# Mut7-C RNAse domain-containing protein: a minibinder case study

Target, the Mut7-C RNAse domain-containing protein: MKKPKFVIDQMCGRLAKWLRLMGYDAAYFRKIEDVELVNIARRENRVILTRDTGLIKRSPIANGSVKVLLVDSEKLDKQLKQLVKYFNLKCNNDLKRCVECNSELEKISKSEAKDKVPLYVYETQKILSRCTSCGRHYWRGTHWENIRSKFEEICYK

Starting binder, a 92-residue minibinder and the first template: NQPPLTPEQKERAERIVREAFRTGNFTELYSLMSTLNVRQLKQLLPIAKRLFKEFKKEDKDELNNFQRQSAISDIEKEIEYVEKKQEREARQ

Predicted structure:
């Protein structure tokens, strides 16, 4: 199954961060006109996630050239459950995407991570990653434990 | 034996934690932690806990708050790690 890419409008911004945490490419724009949103989705082969029913009536969506999913709920947990079910998403906490900026993560060496992560992390973690764009550091540790509980709630209940 | 944070260092530590919580970028916080002795790390912990309380009131984003809580846990684990290392070295 081809891995979906998303573009998300202002009304669903929190959704973008969770999709990125799950390893999915999820572009988010705080303010964007409907025409531009559709153009980005077409150009980059992204599924539009929106709560705007007026968007569905636009020609590229009506003729099937751009895919849209209307997100039914304002509540994040219900939004995530809808997406997981509809797209058959994997709920792996995979450190592949920067949660904040959507750029890919790169694995880095211990020497590159020195003094950039806590000492206990530096000494105990085998896999350290960094955002290629904004420089944020990621590892599984305590962050993973907190997030895993949330994902189990969404994916398996 | 180990010096505590000076008032200026406490102010700097607070600014670093605020910026980390605001941006979700913890690199400066982790860099600061690497320079601190265990007494200073123990002083950092209540600063971070107080700031987490402030941020949680104004920001309800679950993922942001997971990241902030994880940073507090990182400070706790750092204290434990450094204490155990010091205890081993003192016994030898």

The structures and the effects on binding described here were all computed, and none has been tested in the laboratory.

## E78F

Binding to the target was examined for the E78F variant, and the predicted result was a large loss relative to the template. E78 sat on binder helix 4, packed against target P118 and L119, with its side chain hydrogen-bonded to the backbone of target L119 and Y120. F78 had no reliably modelled position, so its contacts could not be read. Phenylalanine's side chain cannot form such hydrogen bonds, which probably contributed to the loss. E78 stayed.

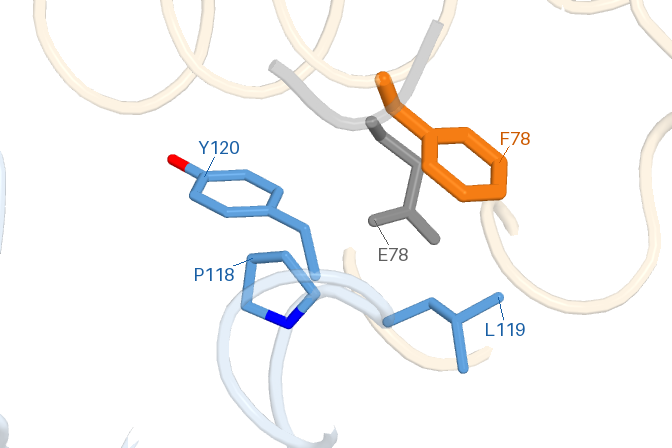
Close-up of E78F with target P118, L119 and Y120; the old side chain is gray, the new one orange and the target's residues blue. Dashes in these pictures mark polar contacts in a single prediction; the text goes by what most predictions agree on, which may be fewer bonds.

## N64W

The N64W variant behaved as a compromised binder in the predictions, by a plain margin. N64, on helix 4, had hydrogen-bonded to target K17. W64 lost that bond and made only marginal contact with target K17 and E100. Elsewhere, binder T27 and Y30 no longer packed against target K116, and D74 lost its packing on P118. A likely reason is that the large indole found no good surface to rest on here. The template kept N64.

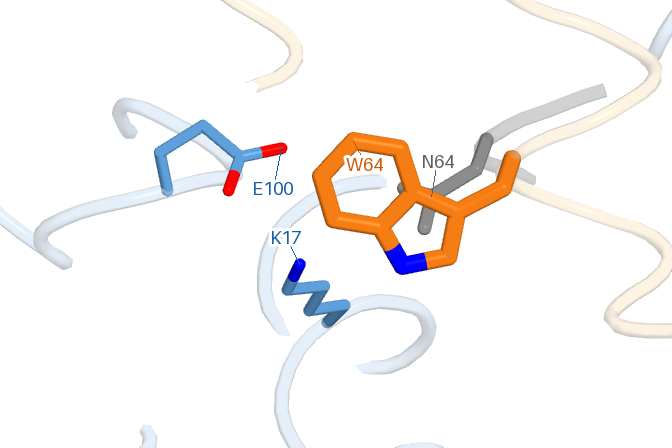
Close-up of N64W with target K17 and E100.

## D74K

For D74K, the predicted direction of binding to the target was downward, again by a plain margin. D74, on helix 4, had packed on target P118 and Y120 and hydrogen-bonded to Y120. K74 packed on Y120 and W139 instead, and its side chain bonded to the backbone of target T142. Binder Y81 gained a hydrogen bond to target E123 and Q67 gained one to E100, but S34 lost its bond to D115, and T27 and Y30 lost their packing on K116. The new contacts apparently did not make up for the lost ones, including the bond to Y120. D74 remained in place.

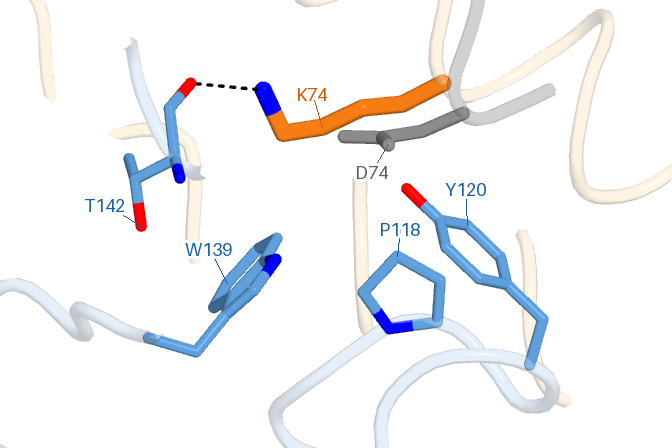
Close-up of D74K with target P118, Y120, W139 and T142.

## L63R

Binding was examined next for the L63R variant, and the predicted result was a large loss relative to the template. L63, on helix 4, had packed on target K17, W18, L21 and V99. R63 formed a salt bridge with target E100 but lay close to K17, which carries the same charge, and it gave up the packing on W18, L21 and V99. Contacts from binder T23, N25 and T27 to target R136 and H137 also disappeared. The likeliest cause is a positive charge placed beside K17 in a spot that had held a greasy side chain. L63 was retained.

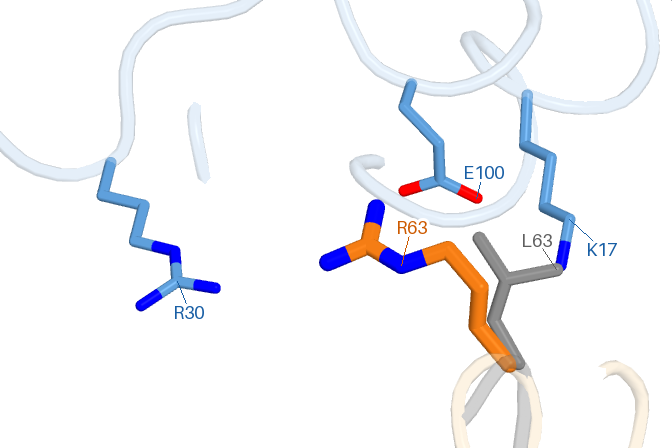
Close-up of L63R with target K17, R30 and E100, the old binder laid onto the new pose.

## Q2E

The Q2E variant behaved as a binder equivalent to the template, according to the predictions. Residue 2 lies in a loop near the start of the binder, and neither Q2 nor E2 held a steady contact with the target. Binder F66 lost its packing on target N146, with no apparent cost. A swap this far from the target would be expected to matter little. Q2 stayed.

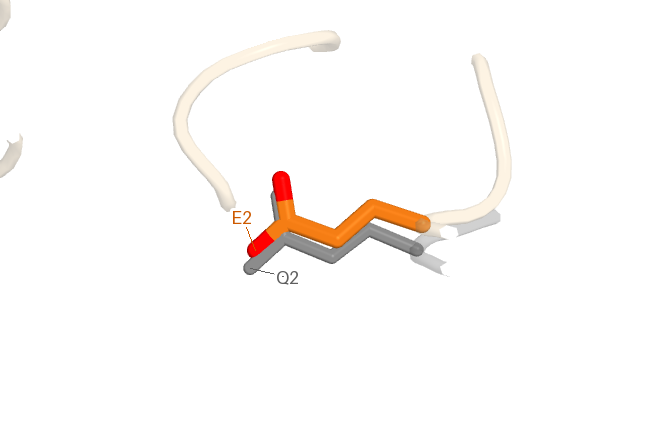
Close-up of Q2E, where no target residue is close enough to be drawn.

## L63Y

For L63Y, there was no predicted change in binding to the target in either direction. Y63 kept the packing that L63 had made on target W18, L21 and V99, and lost only the contact with K17. Binder E62 also came to pack on target K150. Tyrosine is large and aromatic but uncharged, which may be why it could stand in for leucine where arginine could not. With no gain to carry forward, L63 was kept.

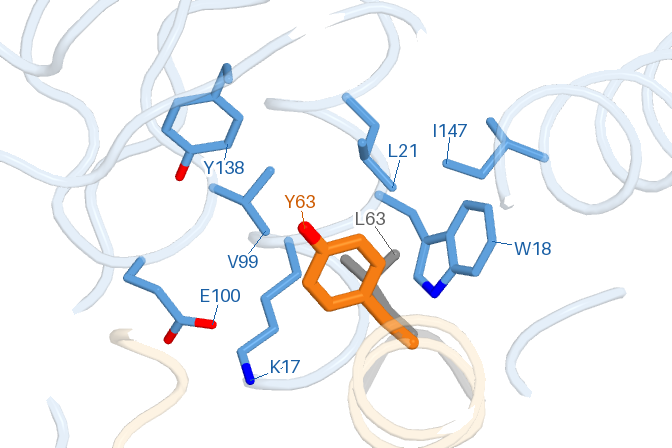
Close-up of L63Y with target K17, W18, L21, V99, E100, Y138 and I147.

## D74I

Binding to the target was examined for the D74I variant, and the prediction was a large loss relative to the template. I74 still packed on target P118 and Y120 and added W139, but the hydrogen bond to Y120 was gone. Binder Y81 and K85 gained polar contacts with target E123, while Y30 lost its packing on K116 and S34 its bond to D115. Isoleucine's side chain cannot hydrogen-bond, so the extra packing probably failed to replace what aspartate had offered. D74 was kept.

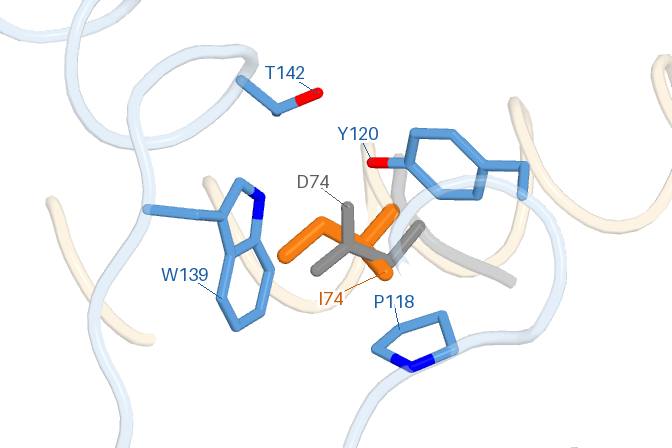
Close-up of D74I with target P118, Y120, W139 and T142.

## D74N

The D74N variant behaved as a binder equivalent to the template in the predictions. N74 kept every contact D74 had made: packing on target P118 and Y120, and the hydrogen bond to Y120. Around it, binder Y30 lost its packing on K116 and K77 its bond to T142, while Y81 gained a bond to E123. Asparagine has nearly the size and shape of aspartate without the charge, which suggests that the polar contact matters more here than the negative charge. The template still carried D74.

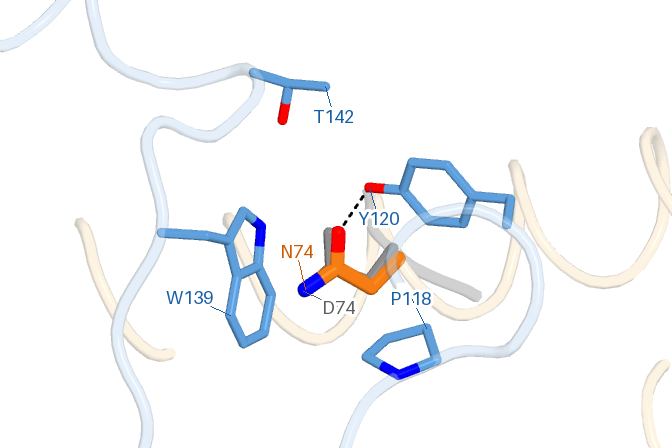
Close-up of D74N with target P118, Y120, W139 and T142.

## D74F

For D74F, the predicted direction of binding to the target was sharply downward. F74 was not placed with confidence, so there are no new contacts to interpret. What can be said is that phenylalanine's side chain, like isoleucine's, cannot make the hydrogen bond to target Y120 that aspartate and asparagine made, and this may be part of the reason. D74 stayed.

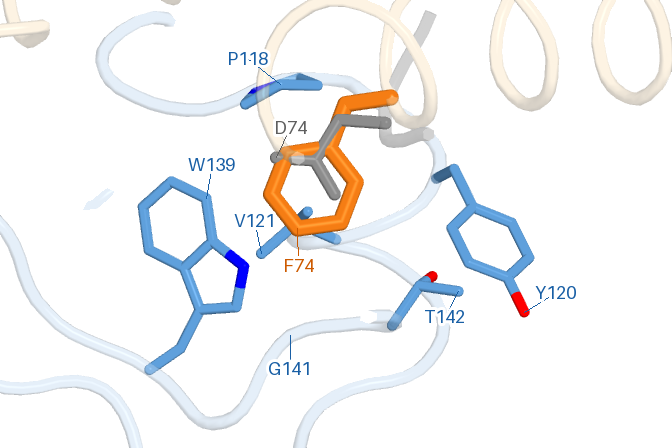
Close-up of D74F with target P118, Y120, V121, W139, G141 and T142.

## N64H

Binding was examined for the N64H variant, and the predicted result was parity with the template. H64 lost the hydrogen bond to target K17 and only grazed that residue. Binder T27 also lost its bond to target H137. Since the prediction held steady anyway, the bond from N64 to K17 seems to contribute little by itself. That fits the idea that W64 suffered more from its bulk than from losing this bond. N64 was kept.

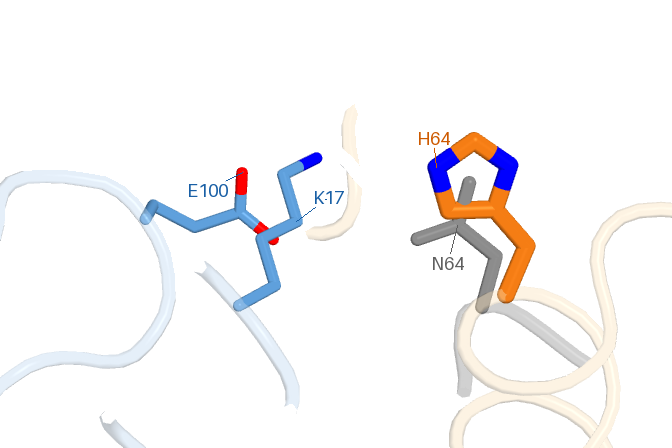
Close-up of N64H with target K17 and E100.

## E78D

The E78D variant behaved as an improved binder in the predictions, by a plain margin. D78 kept all the contacts listed for E78: packing on target P118 and L119, and side-chain hydrogen bonds to the backbone of L119 and Y120. Binder S34 began to pack on target D115, while M33 lost its packing on P118 and F66 its packing on N146. Aspartate carries the same charge on a shorter side chain, so the chemistry was preserved, but these contacts do not explain why the prediction rose. D78 was carried forward into the template.

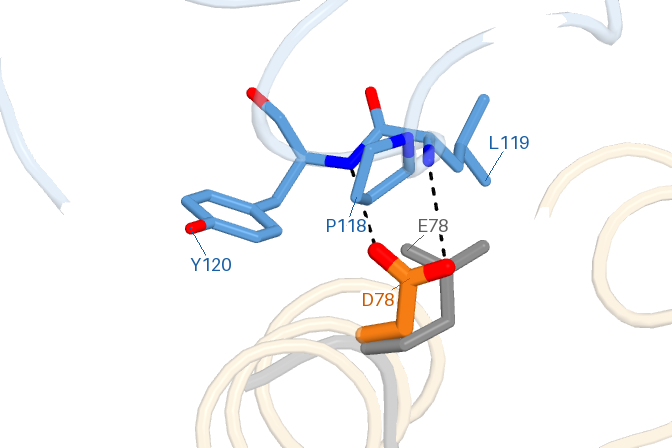
Close-up of E78D with target P118, L119 and Y120.

## K77H

For K77H, made on the template with D78, no change in binding to the target was predicted. K77, on helix 4, packed on target Y120, and H77 did the same. Binder L63 lost its packing on target L21. Histidine's flat ring can rest against a tyrosine about as readily as lysine's long chain, which may explain the even result. K77 stayed.

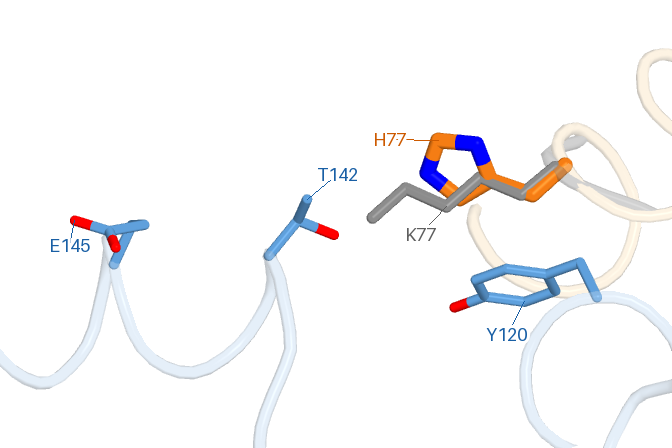
Close-up of K77H with target Y120, T142 and E145.

## K77F

Binding to the target was examined for the K77F variant, and parity with the template was again the prediction. F77 also packed on target Y120. Nearby, binder E62 gained packing on K150, and S70 and D74 each gained a hydrogen bond to H143, yet none of this raised the prediction. Contact with Y120 seems to be satisfied by quite different side chains. K77 was retained.

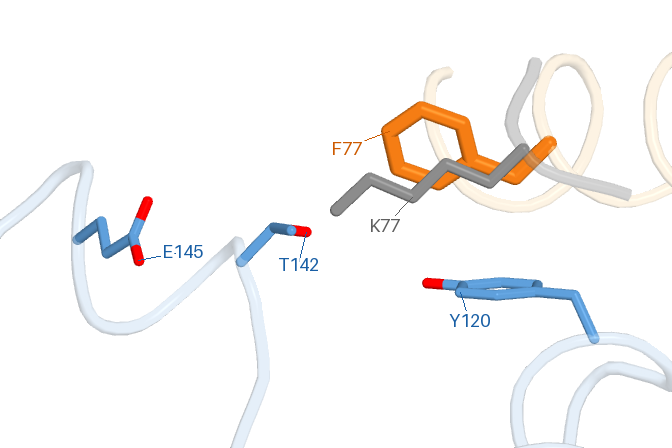
Close-up of K77F with target Y120, T142 and E145.

## G24I

The G24I variant behaved as an improved binder in the predictions, by a plain margin. G24 sits in the loop between helices 1 and 2, where its backbone hydrogen-bonded to target R136. I24 kept that backbone bond and added packing on target E100. Glycine has no side chain to offer, so the gain plausibly came from this added contact. I24 joined D78 in the template.

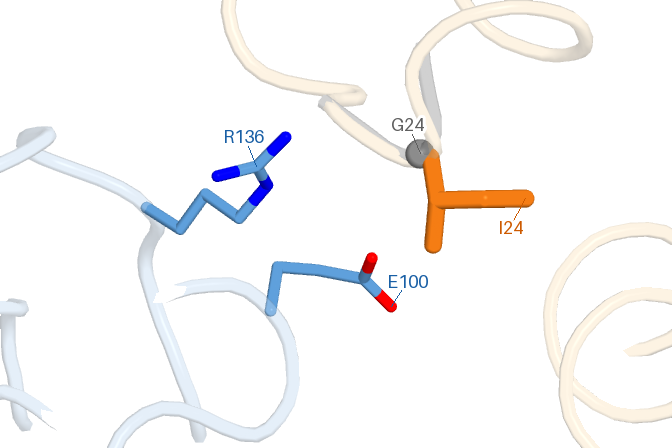
Close-up of G24I with target E100 and R136.

## F66T

For F66T, the predicted binding to the target moved neither up nor down. F66, on helix 4, packed on target I147. T66 kept that contact and added one with H143. Threonine is much smaller but still has a methyl group to set against isoleucine, which may be enough at this position. F66 stayed.

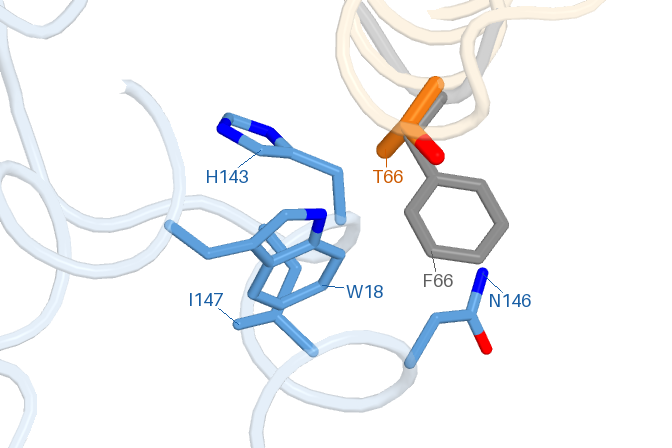
Close-up of F66T with target W18, H143, N146 and I147.

## M33I

Binding was examined for the M33I variant, and the predicted result was parity with the template. M33, on helix 2, was only just within reach of target P118, and I33 had no steady contact at all. Binder T27 lost its packing on K116, while K77 gained packing on T142. With so little contact to lose, a neutral result is unsurprising. M33 was kept.

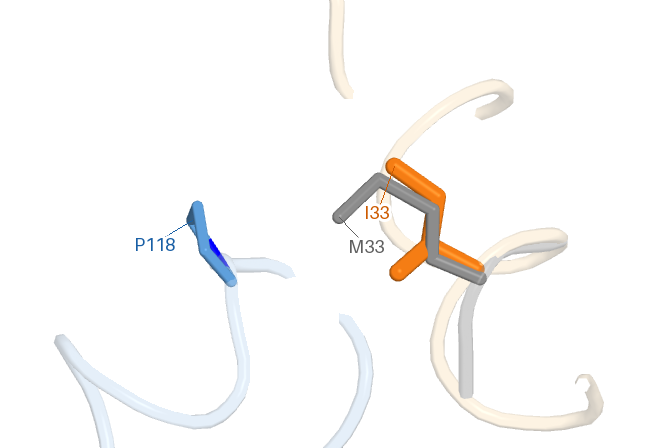
Close-up of M33I with target P118.

## L63W

The L63W variant behaved as a binder equivalent to the template in the predictions. W63 kept the packing on target K17, W18 and L21, added V99 and I147, and hydrogen-bonded to E100. Binder D61 also formed a salt bridge with K17. The contacts do not show why these additions brought no predicted gain. L63 remained.

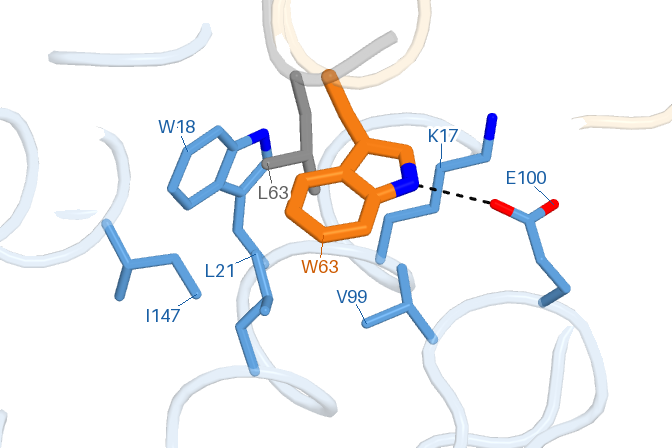
Close-up of L63W with target K17, W18, L21, V99, E100 and I147.

## The final design

The best design carried two swaps, E78D and G24I, and was predicted to bind far better than the starting binder.

Final binder: NQPPLTPEQKERAERIVREAFRTINFTELYSLMSTLNVRQLKQLLPIAKRLFKEFKKEDKDELNNFQRQSAISDIEKDIEYVEKKQEREARQ

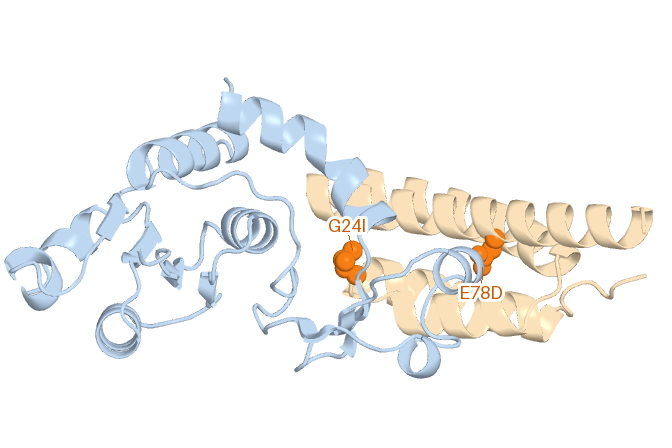
The whole final complex, with the target pale blue, the binder pale orange and the side chains that differ from the start shown as orange spheres.

## What this target wants from a binder

The predictions favor a short, polar side chain at binder position 74, able to hydrogen-bond to target Y120. Aspartate and asparagine served equally, lysine was worse, and isoleucine and phenylalanine were much worse.

At position 78 they favor an acidic side chain that reaches the backbone of target L119 and Y120, with aspartate ahead of glutamate for reasons the contacts leave open. Phenylalanine should be avoided there.

Position 63 faces a largely greasy patch around target W18 and L21. It accepted leucine, tyrosine or tryptophan, but arginine, beside target K17, was strongly disfavored.

In the loop at position 24, isoleucine was favored over glycine, probably because it reaches target E100 while the backbone still bonds to R136.

Other positions were more forgiving. Position 77 accepted lysine, histidine or phenylalanine against Y120, position 66 accepted phenylalanine or threonine against I147, and position 33 mattered little. Position 64 tolerated asparagine or histidine, but tryptophan is best avoided.

Binder Y30, E62 and Y81 also make modelled contacts, with the target's K116 to P118 stretch, K150, and the L119 to E123 region respectively. They were never varied, so their importance remains open.